# An antibody against FeoA, side chain by side chain

The target is FeoA from Candidatus Koribacter versatilis.

Target sequence: MAAKAAARKPGVSLDRVPNHTEIEIVALPNDVEHVKMLGQLGIREEERAHVRAIAPMGGPILLEIGGSAVAIARGVAKRIRVRVV

Starting antibody Fv, with each chain numbered sequentially: VH: QVQLVQSGAEVKETGESLNISCKVSGNSFTKSSISWVRQMPGNGLEWMGRIDPGNSKTNYRPSFQGHVTISADKSTSTAYLQWRSLKASDTAMYYCARAQKLYGPGFITDLPFEIWGQGTMVTVSS VL: EIVMTQSPLTLPVTPGAPASISCRSSQSLLNRLRLNALDWYLQKPGQSPQLLIYLASVRASGVPDRFSGSGSGTDFTLKISRVEAEDVGVYYCMQNYNGVDFGQGTRLEIK

The two are predicted to dock like this:
């Protein structure tokens, strides 16, 4: 069995990005339901977004995408990989 | 660079009609909610109502329902506040304010008023 | 309608001193997204209102970090850690949970 190439995780998880940061979506959660739901909100790989607000006490992260704001639960945000632009 | 530019000051008499406007620059009009806020001389802020220009739905504070009409024209990116018959108590500063929409799972709401117009002073004499 | 009650209504402050403004709502402002639909605005003399804090605790873009908001449900507080002359004006809390209601305003003055 060929040795598995060391996988580099792209970017950082969305929940670790500071407020007022421009980002690019690099990876989404690996399940079909989340990919579909996020896509309906405009959250797709290679899309640019702006972290607009981070709600305290485990509240959602607000992303600005395409002129609209989207609320993303922290549990989902931990599974979204982004690159700071 | 979204800006809200309101029409100029008005001096009117009781019983006259009036239409004041709020033009939204930029290309976000249909993704916004536009509210009108009254400030009577020496008093605080009072929300009058709002319109969602994308679907033309309005929501009024009950005390203003039937006294004013809020409308929008998508082709000019302009919201309007209209009176059919002004009262002396309509003397006030009127602001328009823009809220961005916030989308969640099965849920849409407004963010706060990030951008305000400069105000339109309306003076109504008896 | 949700009754929004601010205290104090007039707040004289020595320059450099902290200031605190209370806002209470007649019902909870915590919405289905677990966000508090409570915002703070400043109206400086002769100007339009400007947003300071939204969702109870998030500073709006360009607002100095000496402004902070806290609270949840029905009790909310705006704090200014060190009041400056440019902070003079009337502070309003606002709910947008169901319709929109403003508090009565708190006039901050330098003494």
């Amino acid at each position: 069995m060929a040795a598995k190439a060391a996988a580099r995780k792209p970017g950082v998880s969305l929940d670790r990005v500071p407020n007022h940061t421009e980002i690019e979506i690099v990876a989404l959660p690996n399940d079909v339901e989340h990919v579909k739901m996020l896509g309906q909100l405009g959250i797709r790989e290679e899309e640019r977004a702006h972290v607009r607000a981070i709600a305290p006490m485990g509240g959602p992260i607000l992303l600005e995408i395409g002129g609209s704001a989207v609320a993303i639960a922290r549990g989902v945000a931990k599974r979204i990989r982004v690159r700071v632009v | 660079q979204v800006q809200l530019v309101q029409s100029g000051a008005e001096v009117k008499e009781t019983g006259e009609s009036l239409n004041i406007s709020c033009k939204v620059s930029g290309n976000s009009f249909t993704k916004s909610s536009i509210s009108w806020v009254r400030q009577m001389p020496g008093n605080g802020l009072e929300w009058m109502g709002r319109i969602d220009p994308g679907n033309s739905k309005t929501n009024y504070r009950p005390s203003f329902q039937g006294h004013v009409t809020i409308s929008a024209d998508k082709s000019t990116s302009t919201a309007y506040l209209q009176w059919r018959s002004l009262k002396a108590s309509d003397t006030a500063m009127y602001y328009c304010a823009r809220a961005q929409k916030l989308y969640g799972p099965g849920f849409i709401t407004d963010l706060p008023f990030e951008i305000w117009g400069q105000g339109t002073m309306v003076t109504v004499s008896s | 309608e949700i009754v929004m009650t601010q205290s104090p209504l007039t707040l004289p402050v020595t320059p450099g001193a902290p200031a605190s403004i209370s806002c209470r709502s007649s019902q909870s402002l915590l919405n289905r997204l677990r966000l508090n639909a409570l915002d703070w605005y400043l109206q400086k003399p002769g100007q339009s209102p400007q947003l300071l804090i939204y969702l109870a605790s998030v500073r709006a873009s360009g607002v100095p970090d000496r402004f902070s908001g806290s609270g949840s449900g029905t009790d909310f507080t705006l704090k200014i850690s060190r009041v400056e002359a440019e902070d003079v004006g009337v502070y309003y809390c606002m709910q947008n949970y169901n319709g929109v209601d403003f508090g009565q305003g708190t006039r901050l003055e330098i003494k």

Every structure and effect described here is a prediction, and none rests on a binding measurement.

## The middle of heavy CDR3

The first step is heavy Y103R, and predicted binding is improved. Heavy Tyr103 lies against target Ser68 while its backbone hydrogen-bonds to the backbone of target Ala69 and Ala71. Arginine keeps that pairing but reaches over to a target helix, packing against Leu41 and hydrogen-bonding to the backbone of Gln40. Its long, greasy stem and polar tip probably suit these two jobs. This variant becomes the parent sequence, on which the next mutations are made.

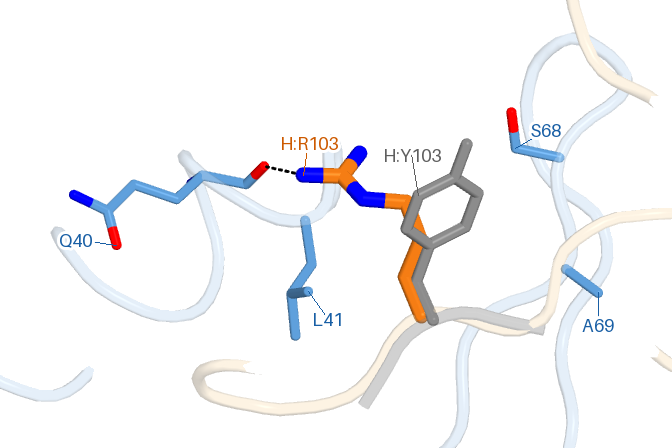
Heavy Y103R with target Gln40, Leu41, Ser68 and Ala69, showing the old side chain in gray, the new one in orange and the target's residues in blue. Only one of the repeated predictions is pictured each time, with dashes for its possible hydrogen bonds; the discussion ignores those that don't recur across predictions.

With heavy L102M/R103F, the antibody is predicted to bind far more weakly. In the parent sequence, heavy Leu102 rests on a hydrophobic patch formed by target Leu62, Ala69, Val70 and Ala71, and heavy Arg103 holds the helix. The double mutant cannot be placed reliably on the target, so its contacts are unknown, and this step alone cannot divide the blame. Both mutations are dropped.

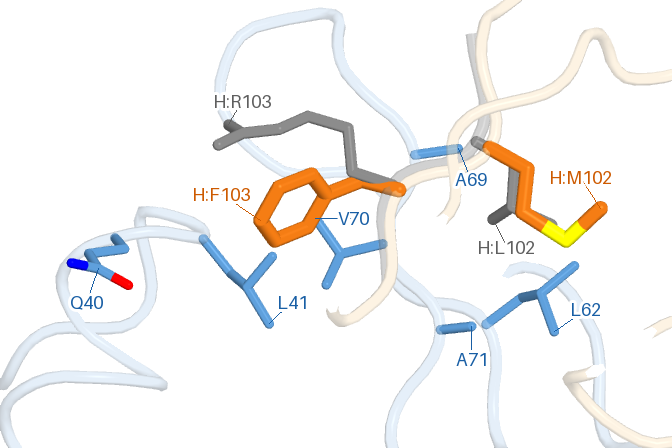
Heavy L102M/R103F overlaid on the parent's pose, with target Gln40, Leu41, Leu62 and Ala69 to Ala71.

## Around target Arg52 and Ala53

Light L33I/Y54R is expected to reduce affinity. Light Leu33, in CDR1, packs against target Ala71, whereas isoleucine only grazes that residue and target Pro60. Light Tyr54, a framework residue, skims target Arg52 and Ala53, and its replacement brings a positive charge close to Arg52. Looser packing, repulsion or both could be responsible, and neither mutation is kept.

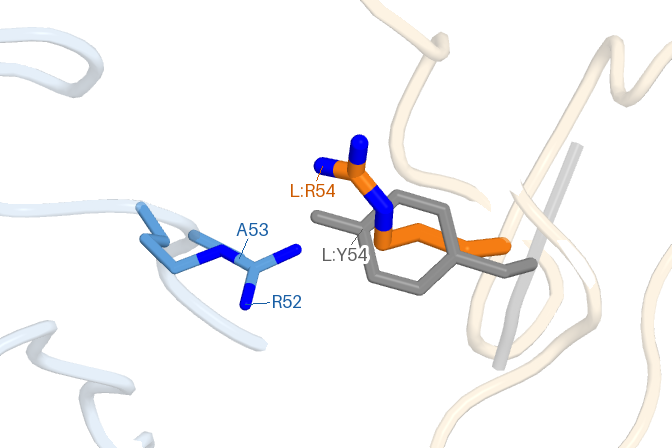
Light Y54R beside target Arg52 and Ala53.

Next comes heavy Q100N, for which predicted binding is reduced. Heavy Gln100 hydrogen-bonds to target Arg52 and Glu64 and to the backbone of target Gly67. Asparagine offers the same amide on a side chain one carbon shorter, and it makes only faint contact with these partners. Reach seems to matter as much as chemistry here, so glutamine stays.

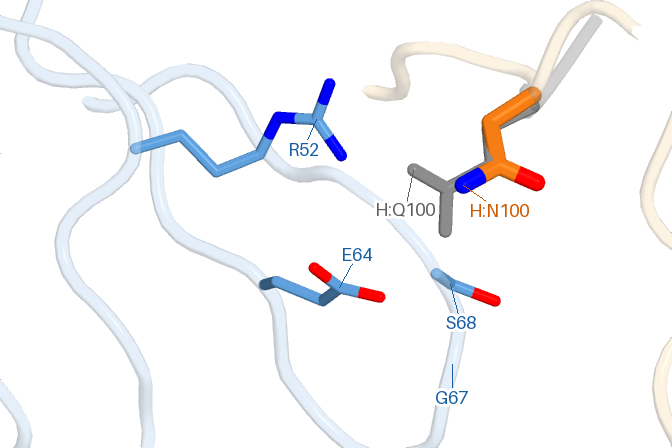
Heavy Q100N with target Arg52, Glu64, Gly67 and Ser68.

Light V58I, in CDR2, is expected to enhance affinity. Valine and isoleucine both pack against target Ala53, so no new partner explains the gain. The extra carbon may simply cover this small nonpolar side chain more fully. Light Ile58 joins the parent sequence.

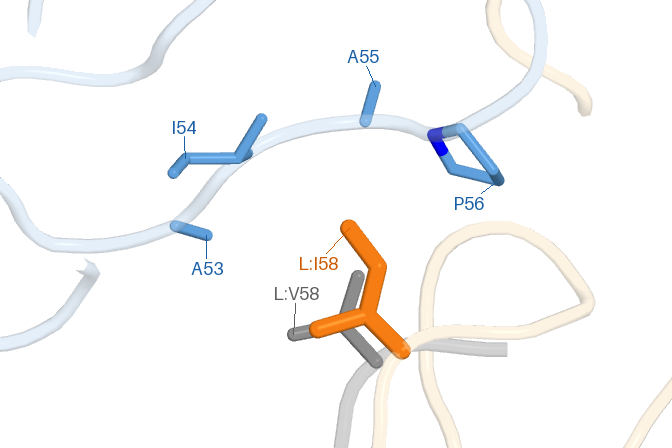
Light V58I next to target Ala53, Ile54, Ala55 and Pro56.

## The strand from target Ala69 to Ala71

The heavy L102F variant is predicted to bind much more weakly. Phenylalanine lies against the same target residues as leucine, namely Leu62, Ala69, Val70 and Ala71, so the contacts alone do not account for the loss. One possibility is that a broad, rigid ring fits the patch poorly, right where the neighbouring backbone has to pair with the target strand. Leucine is retained.

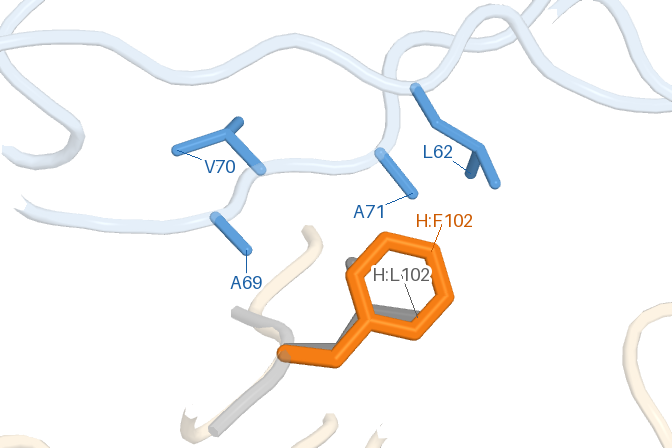
Heavy L102F against target Leu62, Ala69, Val70 and Ala71.

When heavy R103F is tried alone, predicted binding is reduced. Phenylalanine preserves the backbone pairing with target Ala69 and Ala71, but it settles on target Ser68, as the original tyrosine does. The contacts with target Gln40 and Leu41 disappear, and heavy Pro105 loses its packing against target Met37. Both aromatic residues thus miss the helix, which supports the idea that reaching it is arginine's advantage. Heavy Arg103 stays.

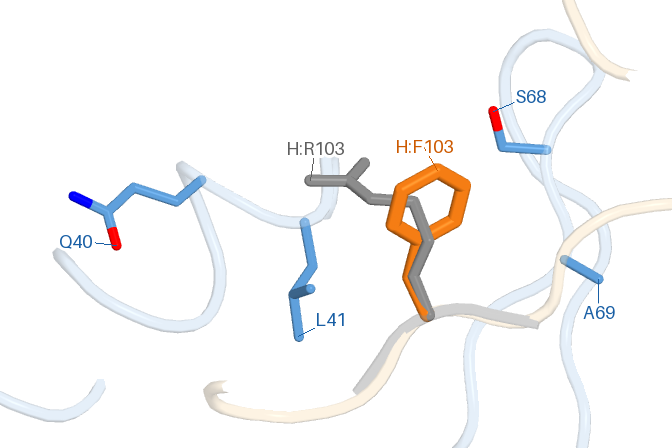
Heavy R103F with target Gln40, Leu41, Ser68 and Ala69.

## The rim of the interface

Light L33P leaves predicted binding essentially unchanged. In the current parent sequence, light Leu33 only brushes target Pro60 and Ala71, and proline keeps just the slight contact with Pro60. There is apparently little packing to lose. With nothing gained either, the mutation is not adopted.

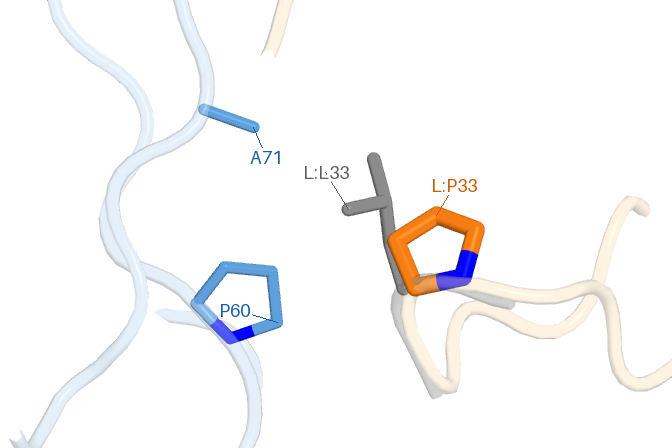
Light L33P near target Pro60 and Ala71.

Heavy K31R/G104A gives an antibody that is predicted to bind more tightly. In CDR1, heavy Lys31 hydrogen-bonds to the backbone of target Gly66, and arginine trades this for glancing contact with target Gly67 and Ser68. In CDR3, heavy Ala104 sits at the edge of target Leu41 and Ala71, much as glycine does.

These direct contacts hardly explain the improvement, but nearby heavy Pro105 now packs against target Leu41. Alanine is less flexible than glycine and might steady the loop against the helix, although neither mutation is tested separately. Both enter the parent sequence.

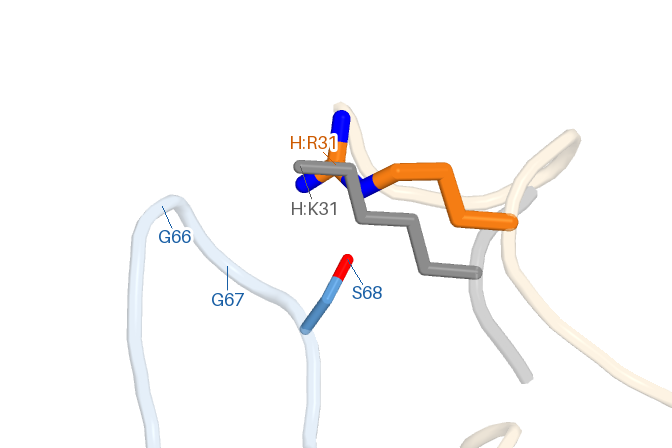
Heavy K31R beside target Gly66, Gly67 and Ser68.

## The patch at target Leu62 and its surroundings

With heavy L102N, predicted binding is sharply reduced. Leucine's packing on target Leu62 and Ala69 to Ala71 gives way to a complex too uncertain to interpret. Asparagine is not far from leucine in shape, but its amide would have to shed water to sit on a largely nonpolar surface, which is a likely cost. The parent sequence stands.

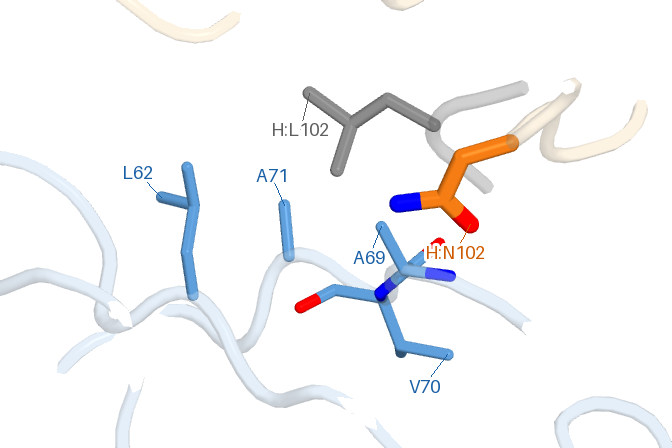
Heavy L102N overlaid on the parent's pose, with target Leu62, Ala69, Val70 and Ala71.

Heavy L102A is expected to reduce affinity greatly. Alanine is nonpolar, but its lone methyl group scarcely reaches target Leu62 and Ala69, and the packing on target Val70 and Ala71 is gone. The patch appears to need filling, with neither too little bulk nor too much. Leucine remains.

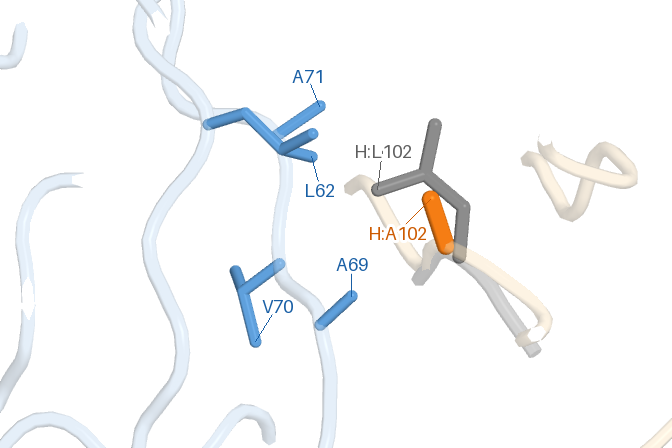
Heavy L102A with target Leu62, Ala69, Val70 and Ala71.

For light L33R, the prediction is weaker binding. Like proline, arginine loses leucine's slight contact with target Ala71 and stays just within reach of target Pro60. Since proline is tolerated, that lost contact is an unlikely cause. A large charged group with no partner may be unwelcome beside these nonpolar residues, and the mutation is discarded.

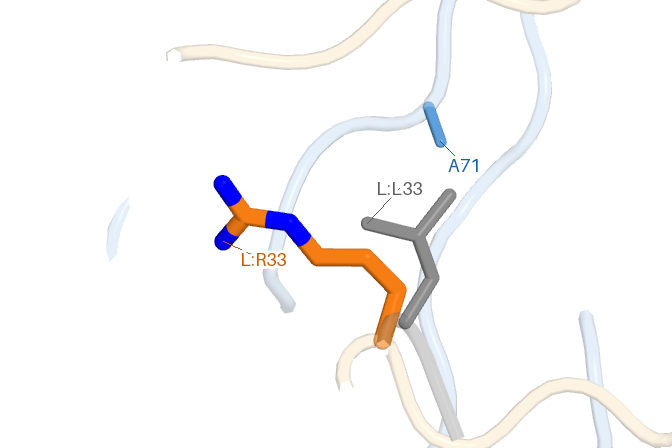
Light L33R near target Ala71.

## Between target Arg52, Leu62 and Glu64

The step to heavy Q100V is expected to reduce affinity. Valine packs against target Ser68 but cannot form glutamine's hydrogen bonds to target Arg52, Glu64 and Gly67. Elsewhere, heavy Lys101 gains a backbone hydrogen bond with target Ala69, and heavy Leu111 packs against target Arg52, yet these do not appear to compensate. Together with the asparagine result, this suggests that the position needs both length and a polar tip. Heavy Gln100 is kept.

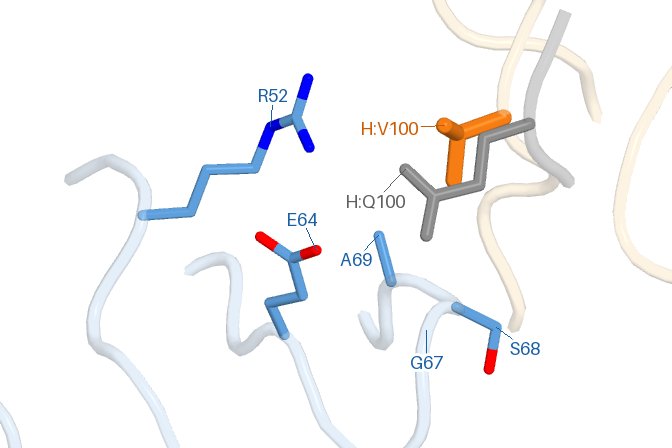
Heavy Q100V among target Arg52, Glu64, Gly67, Ser68 and Ala69.

After light L55F, predicted binding is about the same. Light Leu55, in CDR2, lies at the fringe of target Leu62, and the larger phenylalanine packs properly against it. Meanwhile heavy Gln100 loses its hydrogen bond to the backbone of target Gly67. The gain and loss may cancel, and the parent sequence keeps leucine.

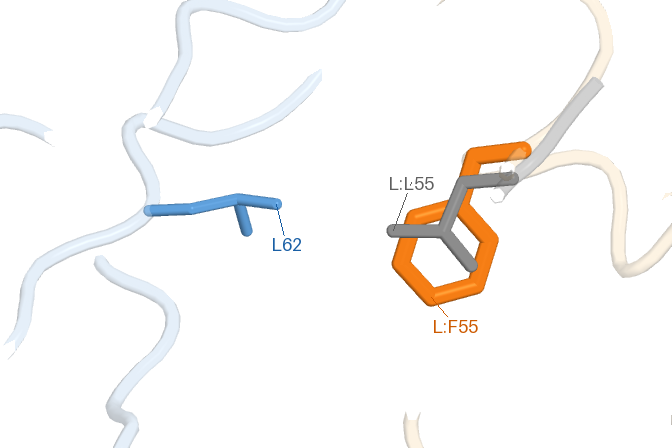
Light L55F beside target Leu62.

Combining heavy L111E with light Y54D is predicted to make binding far weaker. Beforehand, heavy Leu111 grazes target Arg52 and Ala69, and light Tyr54 hydrogen-bonds to Arg52. Both new acids form salt bridges with that arginine, which looks attractive, but heavy Gln100 loses its hydrogen bonds to target Arg52 and Glu64. The added charges may crowd the site and disrupt a network worth more than the new bridges. Their individual effects are unknown, and neither is carried forward.

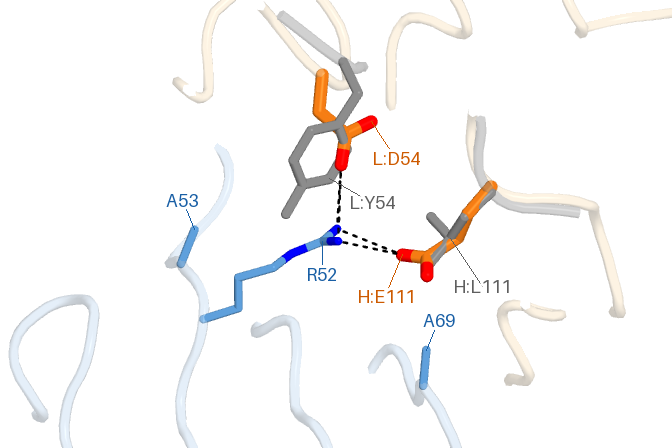
Heavy L111E and light Y54D with target Arg52, Ala53 and Ala69.

With heavy L102M on its own, predicted binding is reduced. Methionine still packs against target Leu62, Ala69 and Ala71, but it misses target Val70. It is the closest of the replacements to leucine in size and greasiness, which may be why it costs less than phenylalanine, asparagine or alanine. Its unbranched chain seems unable to cover the patch as well, so leucine stays.

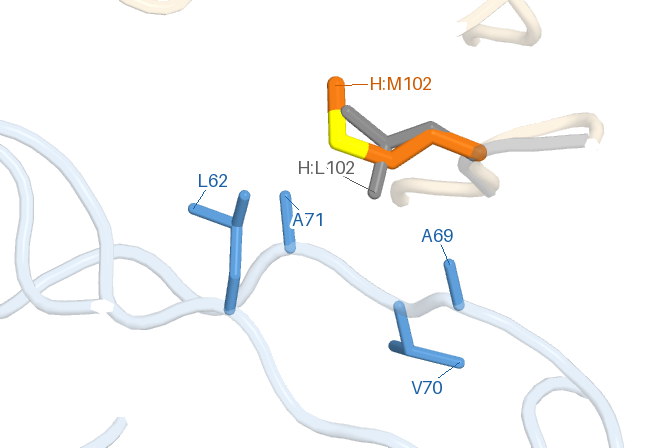
Heavy L102M against target Leu62, Ala69, Val70 and Ala71.

## The whole interface

The best design carries heavy K31R/Y103R/G104A and light V58I. It is predicted to bind far more tightly than the starting antibody, and its interface is modelled with confidence.

Final sequence: VH: QVQLVQSGAEVKETGESLNISCKVSGNSFTRSSISWVRQMPGNGLEWMGRIDPGNSKTNYRPSFQGHVTISADKSTSTAYLQWRSLKASDTAMYYCARAQKLRAPGFITDLPFEIWGQGTMVTVSS VL: EIVMTQSPLTLPVTPGAPASISCRSSQSLLNRLRLNALDWYLQKPGQSPQLLIYLASIRASGVPDRFSGSGSGTDFTLKISRVEAEDVGVYYCMQNYNGVDFGQGTRLEIK

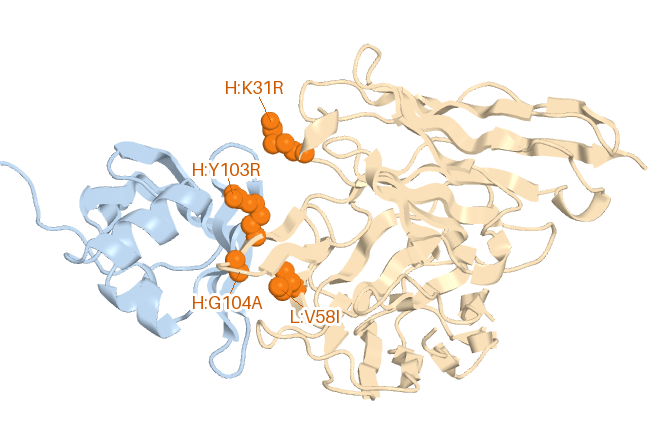
The final complex, with the target in pale blue, the antibody in pale orange and the side chains that differ from the start as orange spheres.

The predictions favor an interface built on heavy CDR3. Heavy position 102 needs a medium-sized, branched hydrophobe, leucine, on the patch at target Leu62 and Ala69 to Ala71. Heavy position 103 does best as arginine, pairing with the target strand through its backbone while reaching target Gln40 and Leu41. Heavy Pro105 adds packing on target Met37 and Leu41, and heavy Arg31 and Ala104 are favored as a pair.

Around target Arg52, the preferred arrangement is a long, neutral amide at heavy position 100 that also reaches target Glu64 and Gly67, a salt bridge from heavy Glu114 and a hydrogen bond from light Tyr54. At the edges, light Ile58 covers target Ala53 and light Leu35 covers target Pro60.

The predictions argue against replacing heavy Leu102, shortening heavy Gln100, putting an aromatic ring at heavy position 103 or placing arginine at light position 33. They also advise caution with extra charges of either sign near target Arg52, although those are only tested in combinations.